Side-chain chemistry of a nanobody interface with holo-[acyl-carrier-protein] synthase

The site on this holo-[acyl-carrier-protein] synthase from Eggerthellaceae poses a mixed chemical problem. Nonpolar side chains lie close to acidic ones, and a binder must cover the former while satisfying any polar groups it buries. All structures and binding effects described here are computed rather than measured.

Target sequence: MIIGIGTDILEHEQLAALDGKWDDAFFRRTFTPAEHAEALASTNPLHYFAGRFCVKESVIKAFNGWAETAQMKDIETLSDPTGEPRVYMRGALEGVLPDDTHVHVSISHDKHFSVAFVVGERP

Starting nanobody: EVQLVESGGGLVQPGGSLRLSCAASGRTGGIRMLGWFRQAPGKGRELVASIFRSTGTTYYPDSVEGRFTISRDNAKRMVYLQMNSLRAEDTAVYYCAASRSPIMGADADYWGQGTQVTVSS

The two are predicted to dock like this:
């Protein structure tokens, strides 16, 4: 049973003024240390950050009634060993979704945009 | 297009409080950031608070931290600025702003007309 769906798209140019300024308050307040470390290890940190930002917005859209008090850092997306993105609900979002909820995410990029798609489901 | 209308400005004594309101109308679906700027006579616009529309994550410069609180009510399309412990140097025209960017700056996409706040004995 699908309990939520969300998507978000972001033009990379919207972050371009901060490219290379990874200690800016925007990055420090929006991304967890683990997300930050993965971004800096990637071939294109700006695109990495854009994709993870889209995941955060997509999670909020998918679970609006549960996520009202969320902070951006409460939604963490990290790559698993196969390179697939996995979403973790942290901080104020721990335990707020119904039991046995599975959150799925997909991220795509082109030259100009990142997009994320999030589905929450229960058996 | 988005229209922003501020209200709640006025004259207040030092140490006093004011609450500013900003009503948003139009096509607000693409807005990511909401904020308040101020401009004192002869000075540039200064960001005093910003908030993500989606999560409510906020930012304040040192000059107002602990004294000002930004909030928003997405259902009512409202943005608020609670200003406490007001000082003479807080005297300015206060502007509501909105941006489609995740970054709030002087290049924000939409601006209100401004509301005057005067802190005087």
């Amino acid at each position: 049973m699908i309990i939520g769906i969300g998507t978000d798209i972001l033009e990379h140019e919207q972050l371009a003024a901060l490219d290379g300024k990874w200690d800016d308050a925007f990055f420090r307040r929006t991304f967890t240390p683990a997300e930050h470390a993965e971004a800096l290890a990637s071939t294109n940190p700006l695109h990495y950050f854009a994709g993870r930002f889209c995941v955060k917005e997509s999670v909020i859209k998918a679970f609006n009634g549960w996520a009202e008090t969320a902070q951006m850092k409460d939604i963490e997306t990290l790559s698993d060993p196969t390179g697939e993105p996995r979403v973790y609900m942290r901080g104020a979002l721990e335990g707020v979704l119904p039991d046995d909820t599975h959150v799925h995410v997909s991220i795509s990029h082109d030259k100009h945009f990142s997009v994320a798609f999030v589905v929450g489901e229960r058996p | 297009e988005v229209q922003l209308v501020e209200s709640g400005g006025g004259l207040v004594q030092p140490g006093g409080s004011l609450r500013l309101s900003c009503a948003a109308s139009g096509r607000t679906g693409g807005i990511r950031m909401l904020g308040w700027f101020r401009q004192a006579p002869g000075k540039g616009r200064e960001l005093v608070a910003s908030i993500f529309r989606s999560t409510g994550t906020t930012y304040y410069p040192d000059s107002v931290e602990g004294r000002f609180t930004i909030s928003r009510d997405n259902a009512k399309r409202m943005v608020y600025l609670q200003m406490n412990s007001l000082r003479a140097e807080d005297t300015a025209v206060y502007y509501c702003a909105a941006s489609r960017s995740p970054i709030m700056g002087a290049d924000a996409d939409y601006w209100g007309q401004g509301t005057q706040v005067t802190v005087s004995s």

Numbering is sequential along each chain and follows no antibody scheme. In the starting model, binder Arg32 in CDR1 forms salt bridges with target Asp8 and Glu57. CDR2 reaches from target Phe26 and Arg29 to Gln71 and Met72, while CDR3 meets Leu10, Leu15, Leu18 and neighboring residues. Each design applies script-chosen swaps to the best binder so far, the incumbent, and is compared with it. Swaps always name binder residues.

The first design, p.Ser54Pro, replaces a CDR2 serine that hydrogen-bonds to target Glu57. It is predicted to bind much worse. Proline only grazes Glu57, and neighboring binder residues lose contacts with target Phe26, Ile60 and Met72. Removing the hydrogen-bond donor and constraining the backbone probably unsettles the loop.

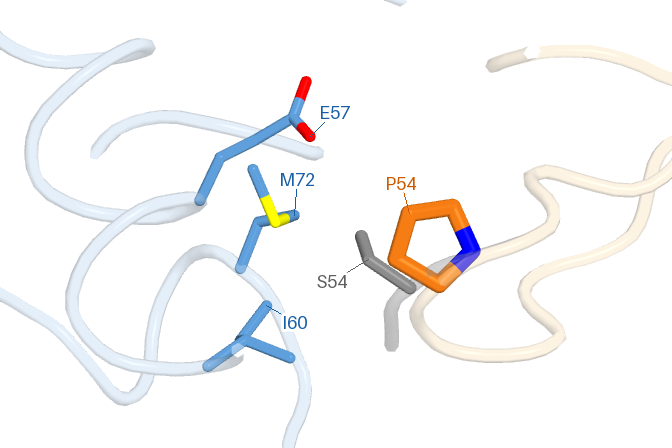
The p.Ser54Pro swap near target Glu57, Ile60 and Met72, with the old side chain gray, the new one orange and target residues blue. In every panel, a dashed line is a polar contact in that particular model; some don't hold up in repeat predictions, and the text doesn't count them.

In CDR3, p.Pro102Arg replaces a ring that rests against target Leu10, Leu15, Phe26 and Phe53. Predicted affinity falls sharply. The model cannot place this binder reliably, so no new contacts can be assigned, but a long, charged side chain is plausibly a poor match for that hydrophobic pocket.

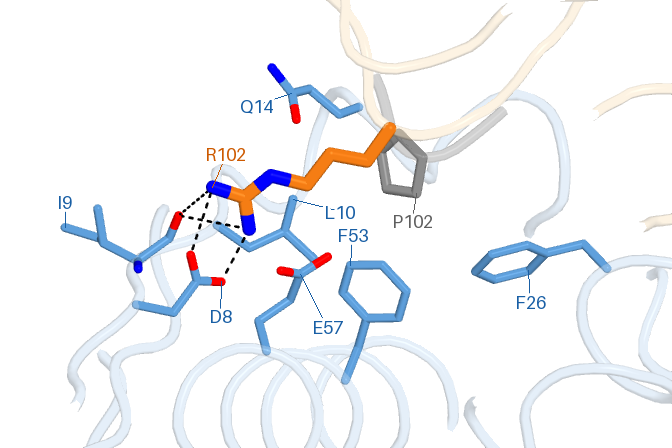
The p.Pro102Arg swap with target Asp8, Leu10, Phe26, Phe53 and Glu57.

The next design combines p.Thr57Leu and p.Pro102Asp. Besides changing the pocket proline, it removes a CDR2 threonine that hydrogen-bonds to target Gln71 and the Met72 backbone. The calculation strongly disfavors the pair, and the binding geometry is again uncertain. Losing the hydroxyl and burying a carboxylate could each be costly, but their effects cannot be separated.

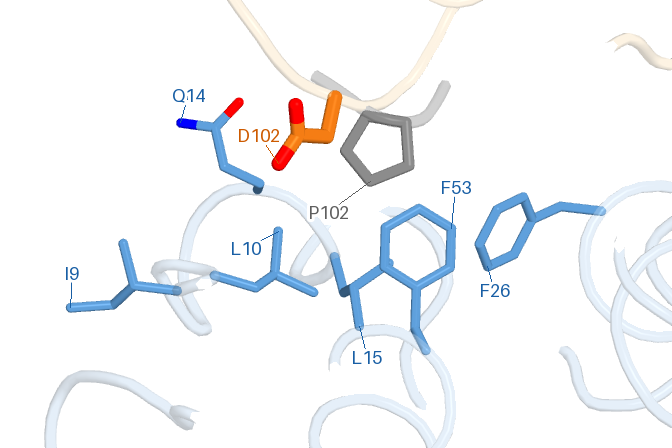
The p.Pro102Asp swap with target Leu10, Leu15, Phe26 and Phe53.

With p.Pro102Met, a flexible nonpolar chain replaces the ring among the target's leucines and phenylalanines. The modelled interaction gets much weaker. Methionine touches the same pocket residues, although binder Arg32 loses its packing against target Phe53. Hydrophobicity alone seems insufficient, and proline's compact shape or backbone restraint may matter.

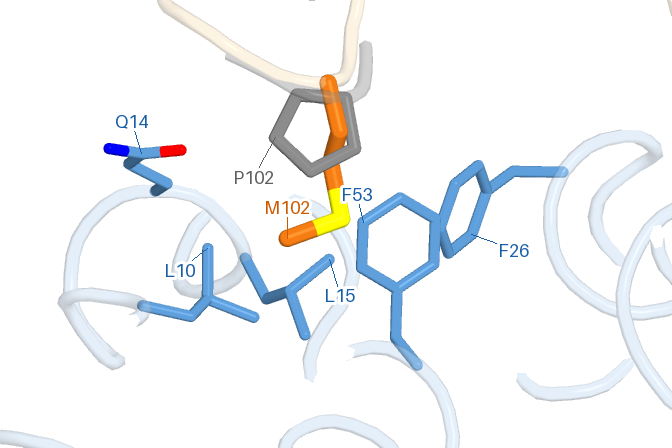
The p.Pro102Met swap among target Leu10, Leu15, Phe26 and Phe53.

The swap p.Ser54Tyr puts a larger hydroxyl-bearing residue in place of the serine bonded to target Glu57. This is expected to hurt binding. Tyrosine lies against target Ile60 but makes no hydrogen bond to Glu57. Both replacements of Ser54 forfeit that bond, suggesting that a short donor suits this position.

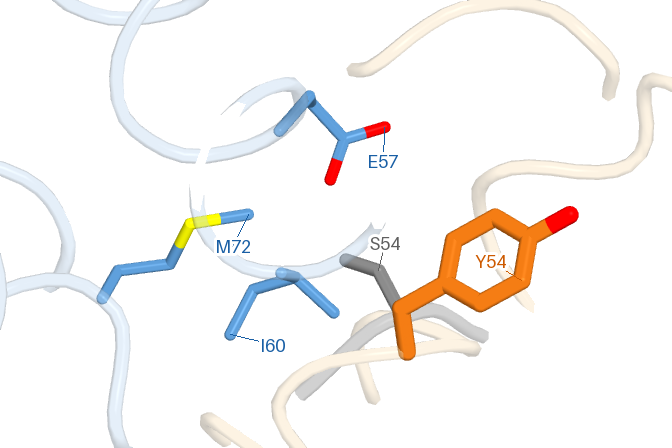
The p.Ser54Tyr swap beside target Glu57, Ile60 and Met72.

Another design, p.Ser101Tyr, changes the CDR3 serine that hydrogen-bonds to the backbone of target Gln14. Predicted affinity falls. The tyrosine leans on Gln14 without the hydrogen bond, and binder Ile103 gains contact with target Phe26. The added packing apparently does not repay the lost polar interaction.

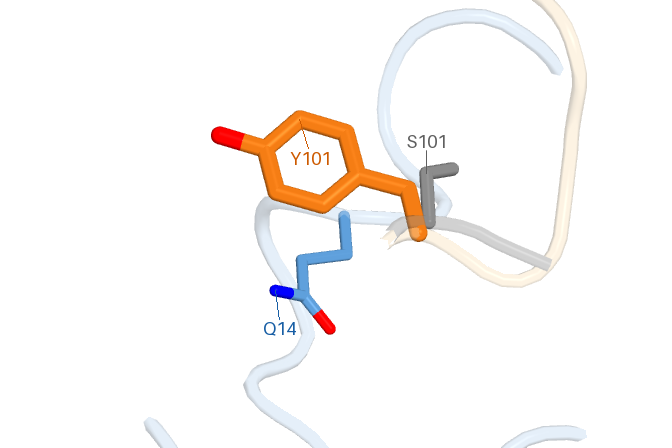
The p.Ser101Tyr swap next to target Gln14.

Adjacent CDR3 residues change in p.Pro102Lys with p.Ile103Phe. The proline occupies the nonpolar pocket, and the isoleucine covers target Leu15 and Leu18. This design is predicted to bind far worse, and no dependable arrangement of the complex emerges. Charge in the pocket is a plausible cause, though the bulkier phenylalanine may contribute.

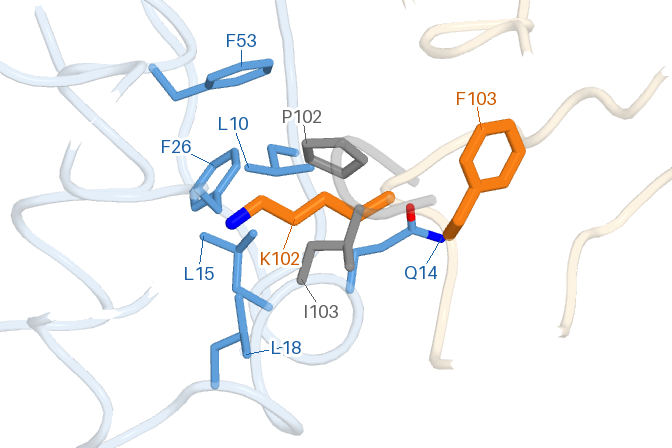
The p.Pro102Lys and p.Ile103Phe swaps, overlaid on the earlier design's pose, with target Leu10, Leu15, Leu18, Phe26 and Phe53.

The pair p.Thr57Ser and p.Ile103Thr shrinks both the threonine bonded to target Gln71 and Met72 and the isoleucine lying on Leu15 and Leu18. The modelled interaction weakens greatly. Binder Ser57 keeps only the Gln71 bond, while Thr103 touches target Leu18 and Phe26 but leaves Leu15. Either the missing backbone bond or the reduced nonpolar cover could be responsible.

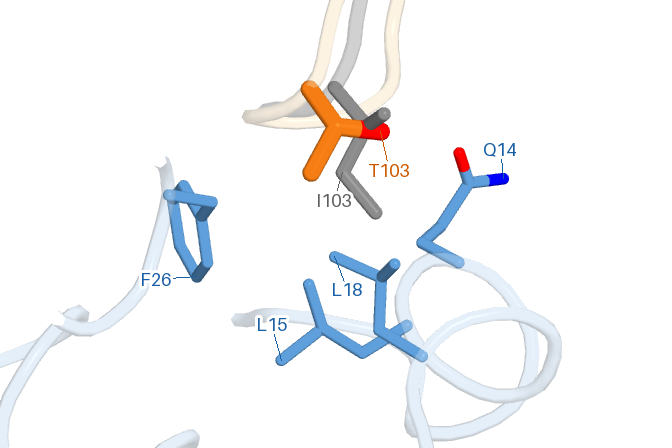
The p.Ile103Thr swap with target Gln14, Leu15, Leu18 and Phe26.

In CDR2, p.Thr57Val and p.Thr58Pro replace the threonine bonded to target Gln71 and Met72 and its neighbor, whose backbone hydrogen-bonds to target Arg29. The design is disfavored by the calculation. Valine only brushes target Ala70 and Gln71, and proline makes no lasting contact. Valine resembles threonine in shape but lacks its hydroxyl, so lost hydrogen bonding is a likely cost, alongside any strain from proline.

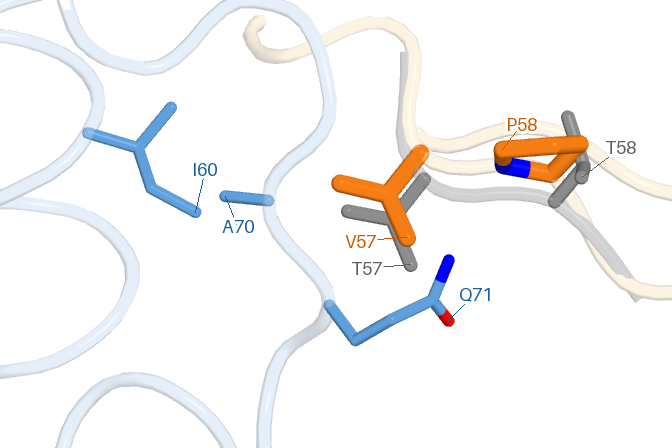
The p.Thr57Val and p.Thr58Pro swaps near target Ile60, Ala70 and Gln71, with the old binder overlaid on the new pose.

The swap p.Phe52Glu exchanges a CDR2 aromatic ring, nestled against target Phe26, Phe53 and Met72, for an acid. Predicted affinity is essentially unchanged, and the incumbent stays. Glutamate makes only marginal contact with target Arg29 and Met72, and binder Thr55 and Thr57 lose their hold on Gln71. Gains elsewhere, including a hydrogen bond from binder Tyr59 to Arg29, may compensate, but the contacts do not fully explain this tolerance.

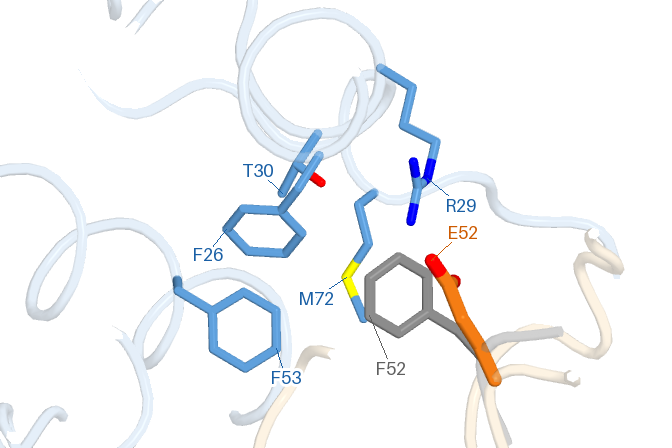
The p.Phe52Glu swap with target Phe26, Arg29, Phe53 and Met72.

A branched hydrocarbon replaces the pocket-filling proline in p.Pro102Leu. The design is predicted to bind worse. Leucine retains the pocket contacts and adds a backbone hydrogen bond to target Gln14, while binder Glu65 gains a salt bridge with target Arg29. However, binder Ser101 loses its bond to Gln14, and Arg32 again leaves target Phe53. Like methionine, leucine seems to fit at its neighbors' expense.

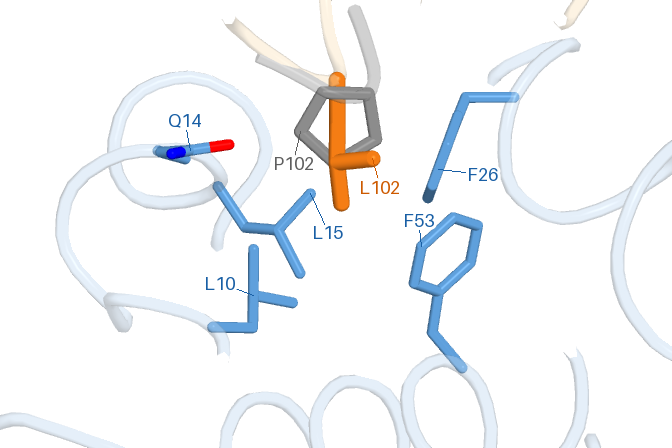
The p.Pro102Leu swap with target Leu10, Gln14, Leu15, Phe26 and Phe53.

The design with p.Phe52Ile and p.Thr55Asp alters the ring that meets target Phe26, Phe53 and Met72 and a CDR2 threonine that touches Ile60, Gln71 and Met72. Predicted affinity drops steeply. Isoleucine reaches only Met72. Aspartate gains a hydrogen bond to the Met72 backbone but leaves Ile60, and binder Thr57 loses its Gln71 bond. Since glutamate is tolerated at position 52, suspicion falls on the charge at 55, although neither swap is tested alone.

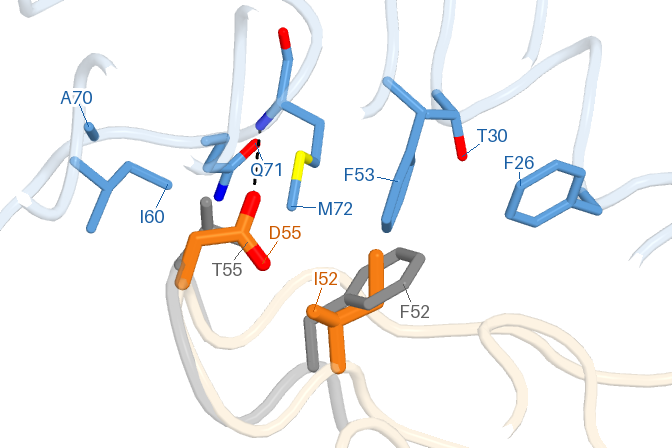
The p.Thr55Asp and p.Phe52Ile swaps with target Phe26, Phe53, Ile60, Gln71 and Met72.

Together, p.Gly56Ala and p.Thr57Lys replace a CDR2 glycine that skims target Gln71 and the threonine bonded to Gln71 and Met72. They are expected to hurt binding badly. Alanine finds no stable partner, lysine scarcely reaches Gln71, and binder Thr55 also loses contact with that residue. Loss of the threonine's hydrogen bonds is a likely factor, though the alanine's share is unknown.

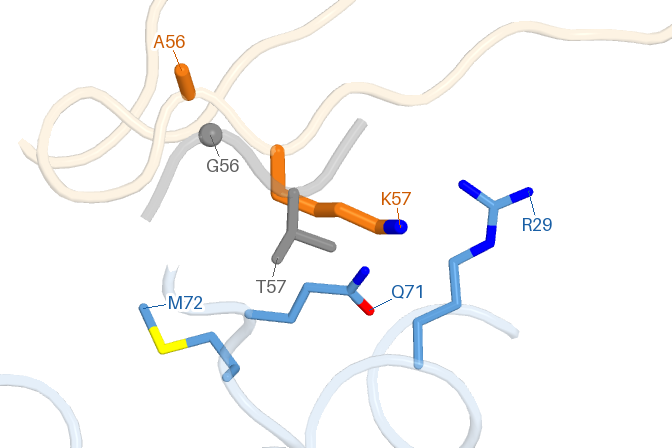
The p.Thr57Lys and p.Gly56Ala swaps near target Arg29, Gln71 and Met72.

The swaps p.Met33Ile and p.Arg100Lys change a CDR1 methionine with no persistent target contact and a CDR3 arginine that just reaches target Gln14. The calculation favors this design, which becomes the incumbent and passes on both swaps. Ile33 lightly touches target Arg29, and Lys100 remains marginal at Gln14. Elsewhere, binder Thr57 gains packing with target Met72, and Ile103 with Phe26. The direct contacts explain little, so the benefit may come from loop positioning, and neither swap can be credited alone.

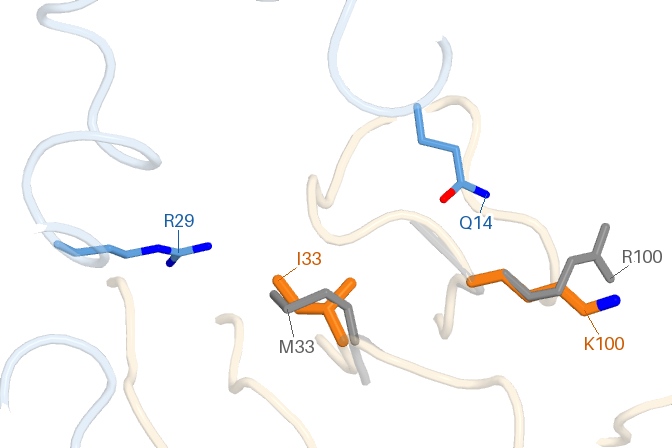
The p.Arg100Lys and p.Met33Ile swaps with target Gln14 and Arg29.

On this background, p.Gly56Arg adds a long side chain where glycine makes only glancing contact with target Gln71. The modelled interaction gets stronger, and the swap is carried into a new incumbent. Arginine hydrogen-bonds to the backbone of target Glu68 and lies against Thr69, while its own backbone bonds to that of Ala70. It probably helps by engaging more of this target loop while sparing binder Thr55 and Thr57. No salt bridge to Glu68 appears.

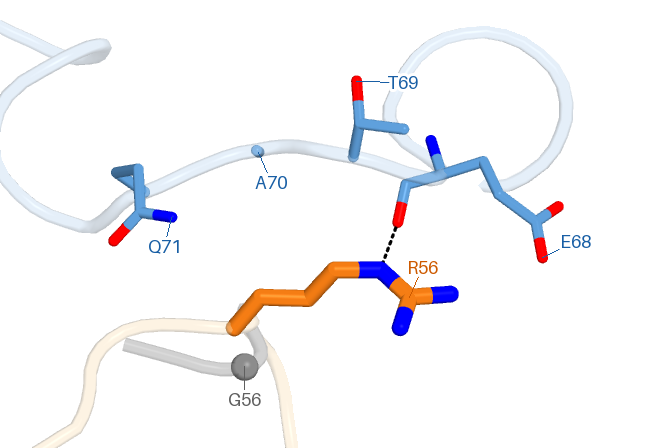
The p.Gly56Arg swap along target Glu68, Thr69, Ala70 and Gln71.

In CDR3, p.Ser101Thr and p.Pro102Tyr enlarge the serine that bonds to and rests on target Gln14 and the proline in the pocket. The pair is predicted to bind much worse. Threonine loses the hydrogen bond. Tyrosine bonds to target Asp8 and Gln14 and presses on Glu57, but leaves Leu15 and Phe26. Binder Arg32 loses its Glu57 salt bridge, Ile9 backbone bond and Phe53 contact, which suggests that tyrosine crowds it out, although threonine may share the cost.

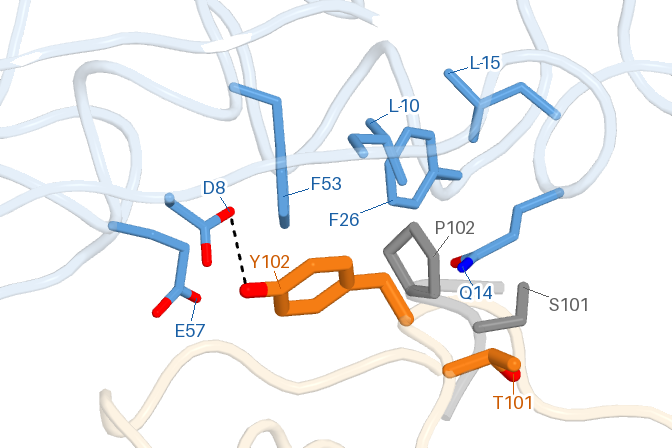
The p.Pro102Tyr and p.Ser101Thr swaps with target Asp8, Gln14, Phe53 and Glu57.

The best design overall carries p.Met33Ile, p.Gly56Arg and p.Arg100Lys. It is predicted to bind far better than the starting nanobody, and its interface is modelled with confidence.

Final nanobody: EVQLVESGGGLVQPGGSLRLSCAASGRTGGIRILGWFRQAPGKGRELVASIFRSTRTTYYPDSVEGRFTISRDNAKRMVYLQMNSLRAEDTAVYYCAASKSPIMGADADYWGQGTQVTVSS

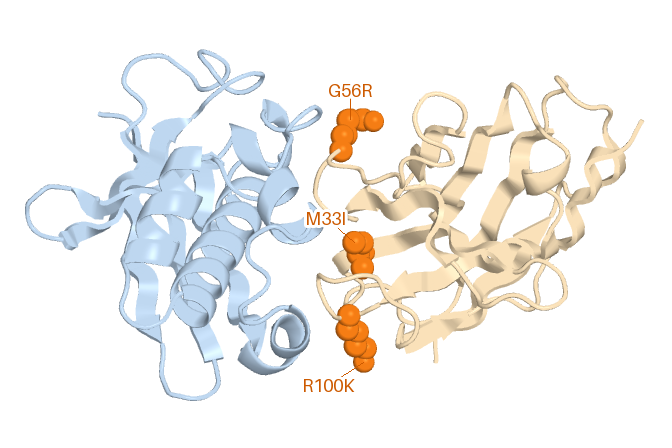
The final complex, with the target pale blue, the binder pale orange and side chains that differ from the start as orange spheres.

For this target, the predictions favor a compact proline at binder position 102 in the pocket of Leu10, Leu15, Phe26 and Phe53. They favor flanking it with small, hydrogen-bonding Ser101 at target Gln14 and nonpolar Ile103 over Leu15 and Leu18. The target's acids are met by binder Arg32, itself never varied, and by a short donor at position 54. Along the target loop from Glu68 to Met72, the preferred arrangement is arginine at binder position 56 between threonines at 55 and 57, though the evidence for those threonines, as for Ile103, comes from paired swaps. Ile33 and Lys100 are favored as a pair, while Phe52 appears less essential than its packing suggests.

The calculations argue against charge or extra bulk at position 102, against proline or tyrosine at 54, and against swaps that cost Ser101 or Thr57 their hydrogen bonds. They favor extending the edge of the interface while leaving those central contacts intact.